Side-chain replacements in a nanobody designed against UDP-N-acetylmuramoyl-L-alanyl-D-glutamate-2,6-diaminopimelate ligase

The target was UDP-N-acetylmuramoyl-L-alanyl-D-glutamate-2,6-diaminopimelate ligase from the Parcubacteria group.

Target sequence, possibly a single domain: MIKIVIVNNFQENRINQLIQRVFSKNFPTEILVTHINNLKNVILGNNNLYVIYNSDDDSINKIIKEIDCQKIDFGFNDEADFKVSDANITNDAINFKLNFKGNSVPIWLKNDSHTNNADEIYNFLSIICAGNLLGLNIIEISESLNG

Starting nanobody, numbered sequentially along the chain: QVQLVESGGGLVQAGGSLRLSCAVSGRDVNKRSMGWFRQAPGKEREFVATIAANGSATLYADSVKGRFTISRDTAKNMVFLQMNSLKIEDTALYYCAVSTRTGSYLSTSVDGYDYWGQGTQVTVSS

The two are predicted to dock like this:
């Protein structure tokens, strides 16, 4: 049964790959990624679902506020529930500090992506946020992301 | 309909400083993240720095972090790049760019930007 919905308009295929990498063994049916325009159909009045979204994107912000659901957001903005700071991108790695409920956790992830490195930060944040809501600690999620 | 004009480039000795400016005009530019990119002769255009629409978040290429600072003045529709401790390797044509998306969305890829200036040349000599 679906418990978490990740909203993403541009990276759905990549996020699905990451969902399978991290969650397929222990949470095979709990997480779905969808475009914002499909979100109401996915929820179908079930306001107990957690919806995870990128609050740096105003096109999502405009729509999500009108939907009755439990909301968890991520981004670089100061009000994000999962906030990124001190981000660095090199040929080999993406690293940043993740700020969540007063904690600051250093994250190191392989950079074997080829196109938009900032998008990959957002993709990783989606997975980290979902995994934490399912009870995984940040280190477990990071290790699974690195494979 | 979005126009960007870079200025502040020039010749500077290694170890010196320059401040680049970008005047931006057009609809809703104050609602978009802005970036600086550069292109050395014979190389591809590369990411330098980006700043969120409200100025609250920044991201830098590893090669410039600690030496360069991006800032913006939203009221004046200006974006700046303060470049300190300049190296010969910083020699390039520097471009200002406007993000394809509104909000605080940050991108390090050329594909994340719709509108570009003509560039301002920075030349660092020994």
């Amino acid at each position: 049964m679906i418990k978490i919905v990740i909203v993403n308009n541009f990276q759905e295929n990549r996020i699905n790959q990451l969902i399978q990498r991290v969650f397929s063994k222990n949470f095979p049916t709990e997480i779905l990624v969808t475009h914002i325009n499909n979100l109401k159909n996915v929820i179908l009045g079930n306001n107990n679902l957690y919806v995870i979204y990128n609050s740096d994107d105003d096109s999502i912000n405009k729509i999500i506020k009108e939907i009755d659901c439990q909301k968890i957001d991520f981004g670089f903005n100061d009000e994000a529930d999962f906030k990124v700071s001190d981000a660095n991108i090199t040929n080999d790695a993406i690293n940043f500090k993740l700020n969540f409920k007063g904690n600051s956790v250093p994250i190191w992830l392989k950079n074997d992506s080829h196109t938009n490195n900032a998008d990959e930060i957002y993709n990783f944040l989606s997975i980290i946020c979902a995994g934490n809501l399912l009870g995984l600690n940040i280190i477990e999620i990071s290790e699974s992301l690195n494979g | 309909q979005v126009q960007l004009v870079e200025s502040g480039g020039g010749l500077v000795q290694a170890g010196g400083s320059l401040r680049l400016s970008c005047a931006v005009s057009g609809r809703d530019v104050n609602k978009r993240s802005m970036g600086w990119f550069r292109q050395a002769p014979g190389k591809e255009r590369e990411f330098v720095a980006t700043i969120a629409a409200n100025g609250s978040a920044t991201l830098y290429a590893d090669s410039v972090k600690g030496r360069f600072t991006i800032s913006r003045d939203t009221a004046k529709n200006m974006v700046f790049l303060q470049m300190n401790s300049l190296k010969i390797e910083d020699t390039a044509l520097y471009y200002c760019a406007v993000s394809t998306r509104t909000g605080s969305y940050l991108s390090t890829s050329v594909d994340g930007y719709d509108y570009w200036g003509q560039g301002t040349q920075v030349t660092v000599s020994s």

All structures and binding outcomes were computed, and none was tested by experiment.

The first mutant carried Leu106→Gly in CDR3 of the starting template. The leucine had rested against target Phe76, with its backbone hydrogen-bonded to target Tyr122. The replacement was predicted to diminish binding sharply, and the complex could not be modelled reliably. Glycine probably both removed a hydrophobic anchor and loosened the loop.

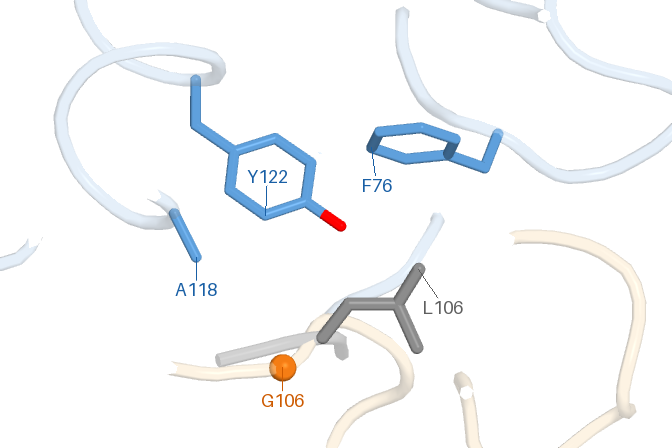
Leu106→Gly near target Phe76, Ala118 and Tyr122, with the old side chain in gray, the new residue in orange and target residues in blue. The close-ups each come from a single predicted structure, whose polar contacts are dashed; a bond that most other predictions lack is treated as absent in the text.

The next mutant combined Leu59→Thr in CDR2 with Arg101→Tyr and Ser109→His in CDR3. Leu59 had touched target Ala87 and Arg101 target Phe10, while Ser109 had no consistent partner. Together they were predicted to diminish binding greatly. No dependable binding arrangement emerged, and the loss could not be assigned to any one replacement.

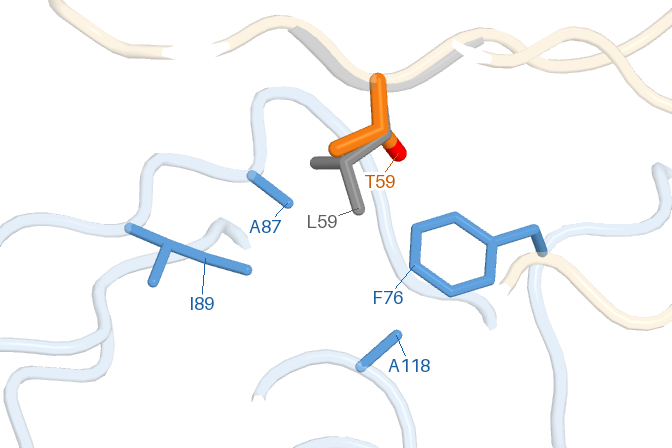
Leu59→Thr, overlaid on the template's pose, with target Phe76, Ala87, Ile89 and Ala118.

Leu59→Val shortened the CDR2 side chain that lay against target Ala87. This was predicted to diminish binding, so the template was kept. Valine touched target Phe76 and Ala87, and nanobody Thr108 reached target Ile89, but framework Lys65 lost its hydrogen bond to the backbone of target Ala87. The β-branched residue may have shifted how this edge of the nanobody sat.

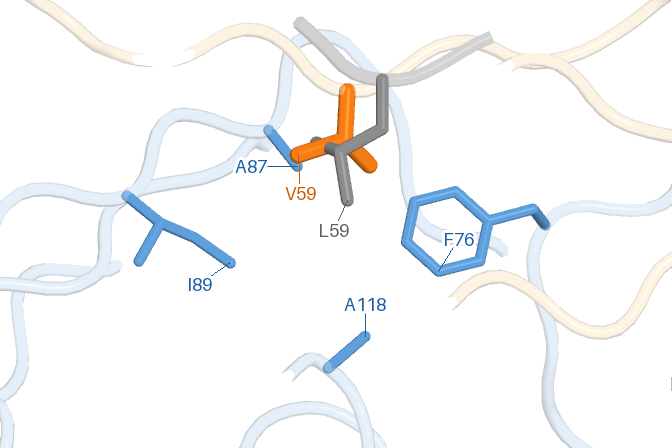
Leu59→Val with target Phe76, Ala87, Ile89 and Ala118.

Ser109→Thr added a methyl group to a CDR3 residue that had no lasting target contact. The mutant was predicted to boost binding and became the template. Thr109 settled against target Asn117, and nanobody Leu59 picked up target Ile121. A small increase in size apparently closed a gap beside the target loop.

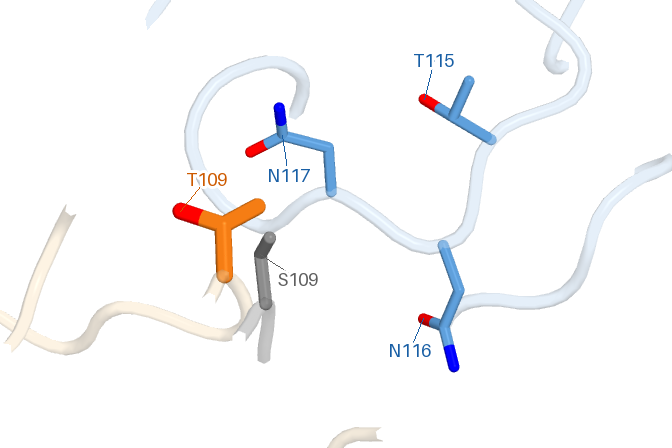
Ser109→Thr with target Thr115, Asn116 and Asn117.

Ser104→Asn altered a CDR3 residue that lay against target Asp56 and shared a backbone hydrogen bond with it. A boost in binding was predicted, and the replacement was carried forward alongside Thr109. Asparagine kept both interactions, while nanobody Thr108 gained contact with target Asn116. With no new partner at position 104 itself, the benefit may have come from better seating of the loop.

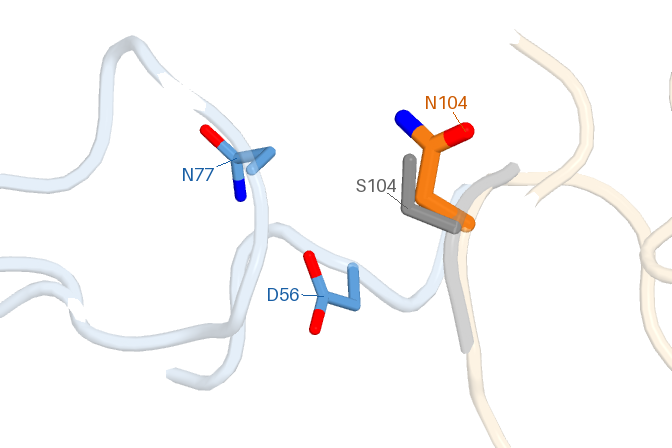
Ser104→Asn with target Asp56 and Asn77.

Tyr105→Phe removed a CDR3 hydroxyl. The tyrosine had hydrogen-bonded to target Asp119, leaned on target Tyr122 and paired its backbone with that of target Asp56. The change was predicted to diminish binding and was dropped. Phenylalanine preserved the latter two interactions but lost the bond to Asp119, and nanobody Thr108 no longer packed against target Asn116. This acidic site seemed to prefer a ring that could also form a hydrogen bond.

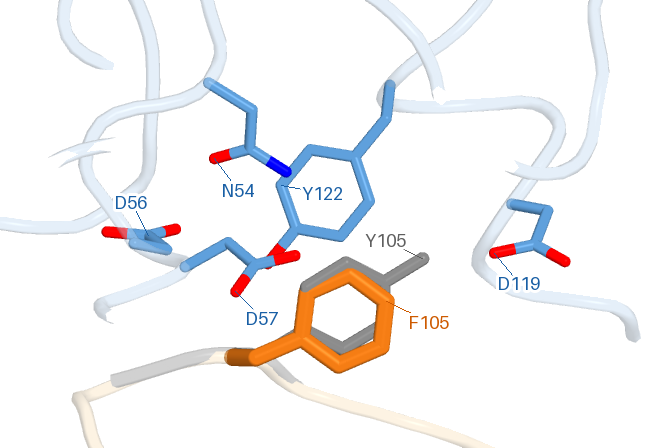
Tyr105→Phe with target Asn54, Asp56, Asp57, Asp119 and Tyr122.

Thr109→Trp placed a large indole where CDR3 met target Asn117. It was predicted to diminish binding substantially. Although tryptophan touched both Thr115 and Asn117 of the target, nanobody Thr108 lost its packing against target Asn116. The site that accepted an extra methyl group probably could not take this much bulk without disturbing the neighboring residue.

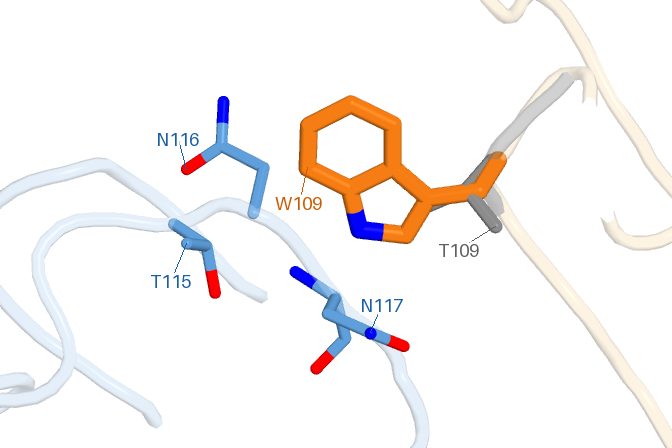
Thr109→Trp with target Thr115, Asn116 and Asn117.

Thr108→Tyr replaced a CDR3 residue that nestled against target Asn116 and Ala118 and hydrogen-bonded to both backbones. Predicted binding was essentially unchanged, and the template stayed. Tyrosine instead contacted target Ile89, Asp119 and Ile121, with hydrogen bonds to Asp119 and the backbones of Glu120 and Ile121. Nanobody Leu59, Ser107 and Thr109 also gained contacts, but Gly103 lost its bond to target Asp58 and Asn104 its packing on target Asp56. Gains on one side of the loop apparently offset losses on the other.

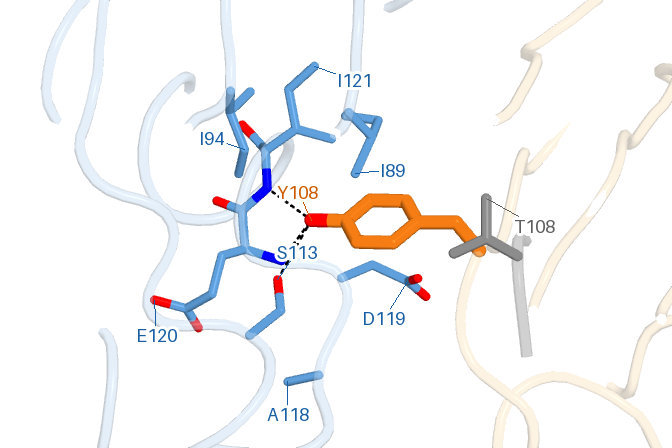
Thr108→Tyr with target Ile89, Ile94, Ser113, Ala118, Asp119, Glu120 and Ile121.

Another mutant joined Ala57→Met in CDR2 to Gly103→Asn and Ser107→Tyr in CDR3. Ala57 had abutted target Phe76, the Gly103 backbone had hydrogen-bonded to target Asp58, and Ser107 had only grazed target Ala118. The combination was predicted to diminish binding severely, and its placement on the target was uncertain. Enlarging three small residues may have crowded the interface, although their separate effects were unresolved.

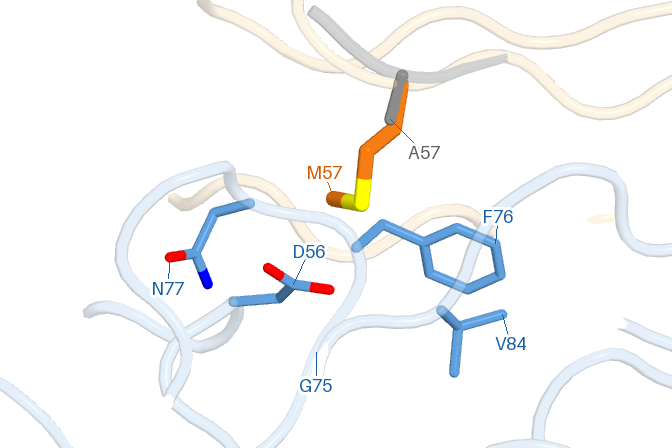
Ala57→Met, overlaid on the template's pose, with target Asp56, Gly75, Phe76, Asn77 and Val84.

Leu59→Phe introduced a ring where CDR2 touched target Ala87 and Ile121. The prediction was for greatly diminished binding. Phenylalanine kept both partners and added target Ile89, yet nanobody Thr108 lost its packing against target Asn116. Since valine had also fared worse, this patch seemed to need the particular shape of leucine more than additional hydrophobic surface.

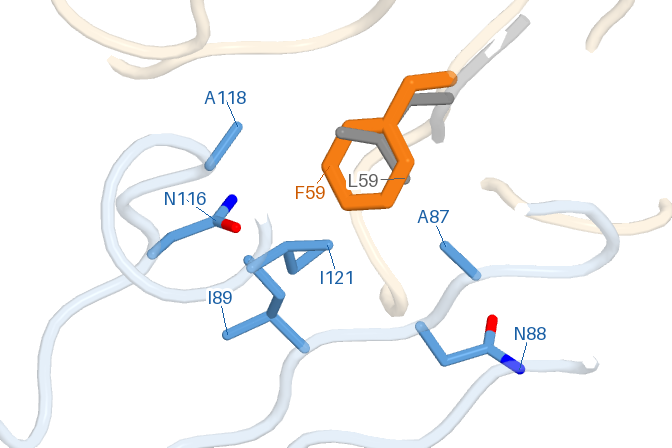
Leu59→Phe with target Ala87, Asn88, Ile89, Asn116, Ala118 and Ile121.

Leu106→Tyr changed the CDR3 residue that lay on target Phe76 and bonded through its backbone to target Tyr122. This mutant was predicted to diminish binding heavily and yielded no trustworthy model of the complex. Taken with the glycine result, this suggested a space suited to a medium-sized aliphatic side chain.

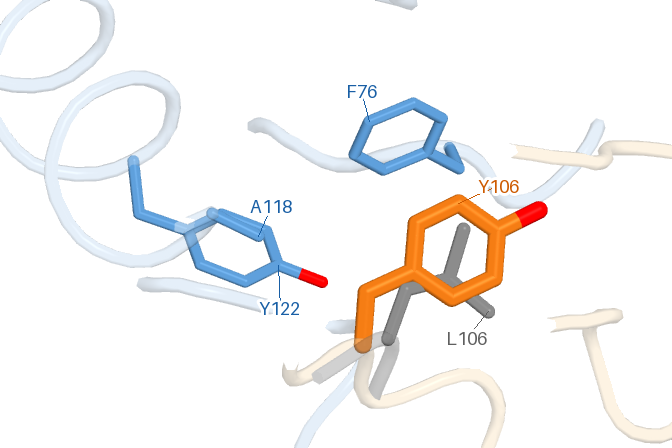
Leu106→Tyr with target Phe76, Ala118 and Tyr122.

Lys31→Ser in CDR1, Ser56→Arg in CDR2 and Leu106→Ile in CDR3 were then introduced together. Lys31 had no regular partner, Ser56 only brushed target Asp78, and Leu106 contacted target Phe76 and Tyr122. The set was predicted to boost binding, and all three entered the template. Arg56 formed a salt bridge with target Asp78, Ile106 kept the leucine's interactions, and Ser31 remained uninvolved. Nanobody Asn104 also reached target Asn77. The charge pair was a plausible contributor, but no mutant isolated it.

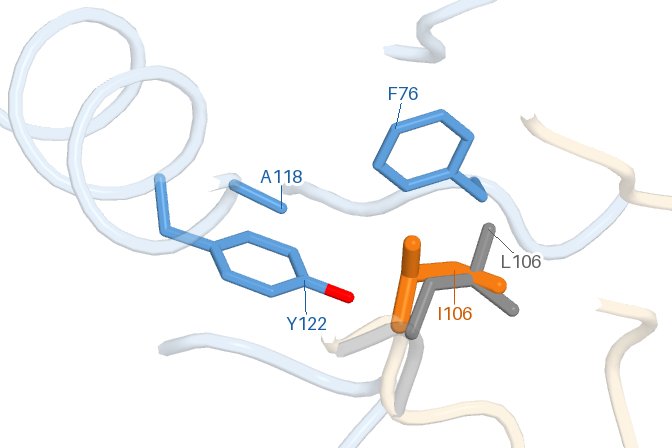
Leu106→Ile with target Phe76, Ala118 and Tyr122.

Gly103→Phe added a side chain where the CDR3 backbone hydrogen-bonded to target Asp58. It was predicted to diminish binding drastically, leaving no well-defined complex. The earlier mutant containing Asn103 had fared similarly, so the close approach of the backbone here may have depended on glycine's small size or conformational freedom.

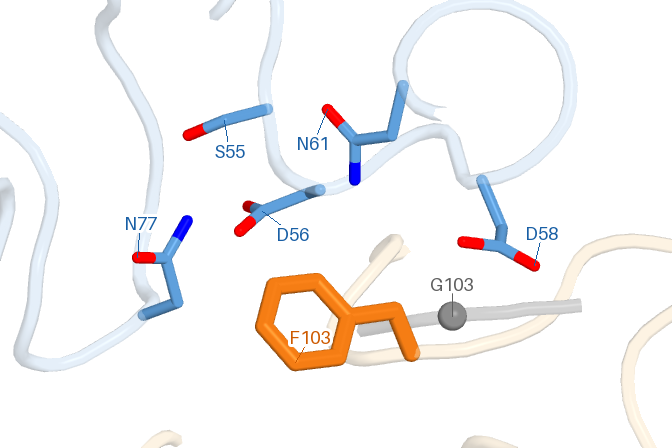
Gly103→Phe with target Ser55, Asp56, Asp58, Asn61 and Asn77.

Tyr105→His exchanged the CDR3 ring that touched target Asp57 and Tyr122, hydrogen-bonded to Asp119 and made a backbone bond to Asp56. Binding was predicted to stay about level, and tyrosine was retained. Histidine kept the backbone bond, packed against target Asp56 and Tyr122, and hydrogen-bonded to target Asn54 in place of Asp119. Nanobody Thr102 gained packing on target Asp58, while Asp62 lost its bond to target Asn88 and Thr109 left target Asn117. Unlike phenylalanine, this polar ring could find another hydrogen-bond partner, which may explain its tolerance.

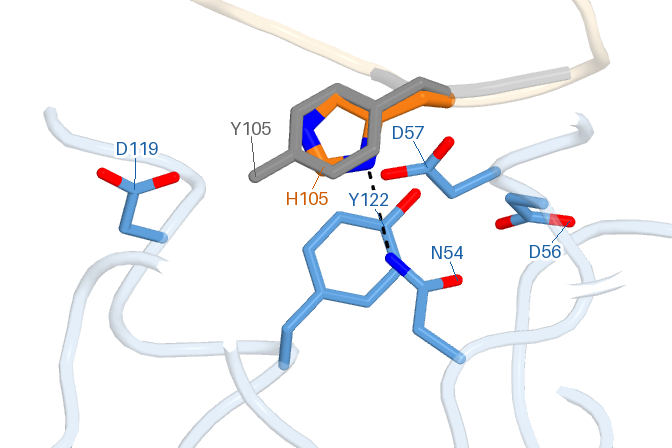
Tyr105→His with target Asn54, Asp56, Asp57, Asp119 and Tyr122.

A further mutant contained Arg56→Asn in CDR2 with Tyr105→Phe and Thr108→Tyr in CDR3. The original side chains had bonded to target Asp78, to Asp119, and to Asn116 and Ala118, respectively. Strongly diminished binding was predicted. Asn56 had no stable partner, Phe105 touched target Asp119 without bonding to it, and Tyr108 moved onto target Ile89, Ile94 and Ile121. The framework gained hydrogen bonds to target Asn88 and Ile89 while losing another to Asn88, and nanobody Gly103 released target Asp58. The new contacts probably could not offset the loss of several polar anchors.

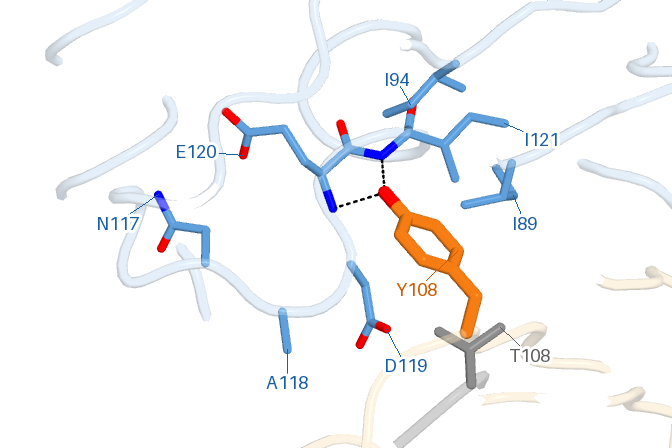
Thr108→Tyr with target Ile89, Ile94, Asn117, Ala118, Asp119, Glu120 and Ile121.

Thr102→Met, Tyr105→Arg and Thr108→Ser were combined in CDR3. Thr102 had paired its backbone with that of target Asp58, Tyr105 had engaged target Asp56, Asp57, Asp119 and Tyr122, and Thr108 had held target Asn116 and Ala118. This mutant was predicted to diminish binding by a wide margin. Met102 added packing on target Asp58, and Arg105 formed salt bridges with target Asp57 and Asp119, but nanobody Arg101 lost its own bridge to Asp57. Ser108 kept the bonds to the target backbone without threonine's packing. Competition between the arginines and a looser fit at position 108 were both possible causes.

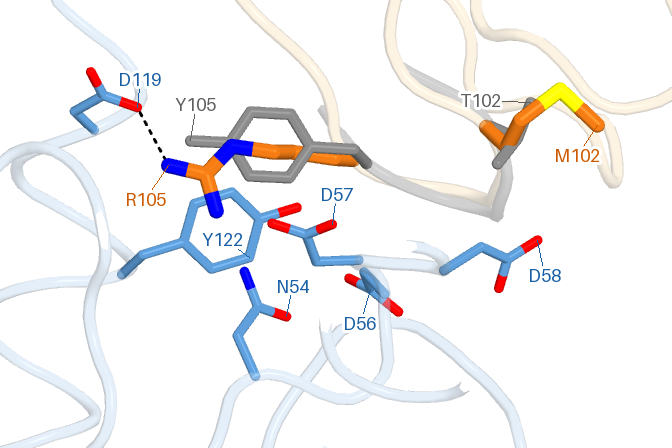
Tyr105→Arg and Thr102→Met with target Asn54, Asp56, Asp57, Asp58, Asp119 and Tyr122.

The best design overall carried Lys31→Ser, Ser56→Arg, Ser104→Asn, Leu106→Ile and Ser109→Thr. Its interface was modelled with confidence, and together these replacements were predicted to boost binding greatly over the starting nanobody.

Final sequence: QVQLVESGGGLVQAGGSLRLSCAVSGRDVNSRSMGWFRQAPGKEREFVATIAANGRATLYADSVKGRFTISRDTAKNMVFLQMNSLKIEDTALYYCAVSTRTGNYISTTVDGYDYWGQGTQVTVSS

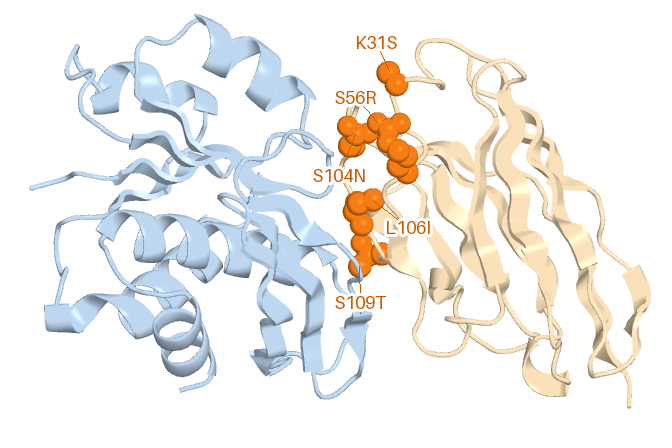
The final complex, with the target in pale blue, the nanobody in pale orange and side chains that differ from the start as orange spheres.

Overall, the predictions favored a CDR3 whose backbone at positions 102–105 hydrogen-bonded to target Asp56 and Asp58, with glycine at 103 and asparagine at 104. They favored a polar ring, tyrosine or histidine, at 105 beside target Tyr122, and leucine or isoleucine at 106 against target Phe76. Threonine suited positions 108 and 109 along target residues 116–118, although tyrosine alone at 108 was tolerated. In CDR2, leucine was preferred at 59 against target Ala87, and the best design kept Ala57 against target Phe76. It also paired nanobody Arg56 and Arg101 with target Asp78 and Asp57 and used framework Asp62 and Lys65 along target residues 87–90, though none of these was varied alone.

The predictions disfavored the large aromatic residues tried at nanobody positions 59, 103, 106 and 109, as well as valine at 59, phenylalanine at 105 and glycine at 106. Additional contacts or salt bridges did not in themselves improve predicted binding when existing ones were displaced.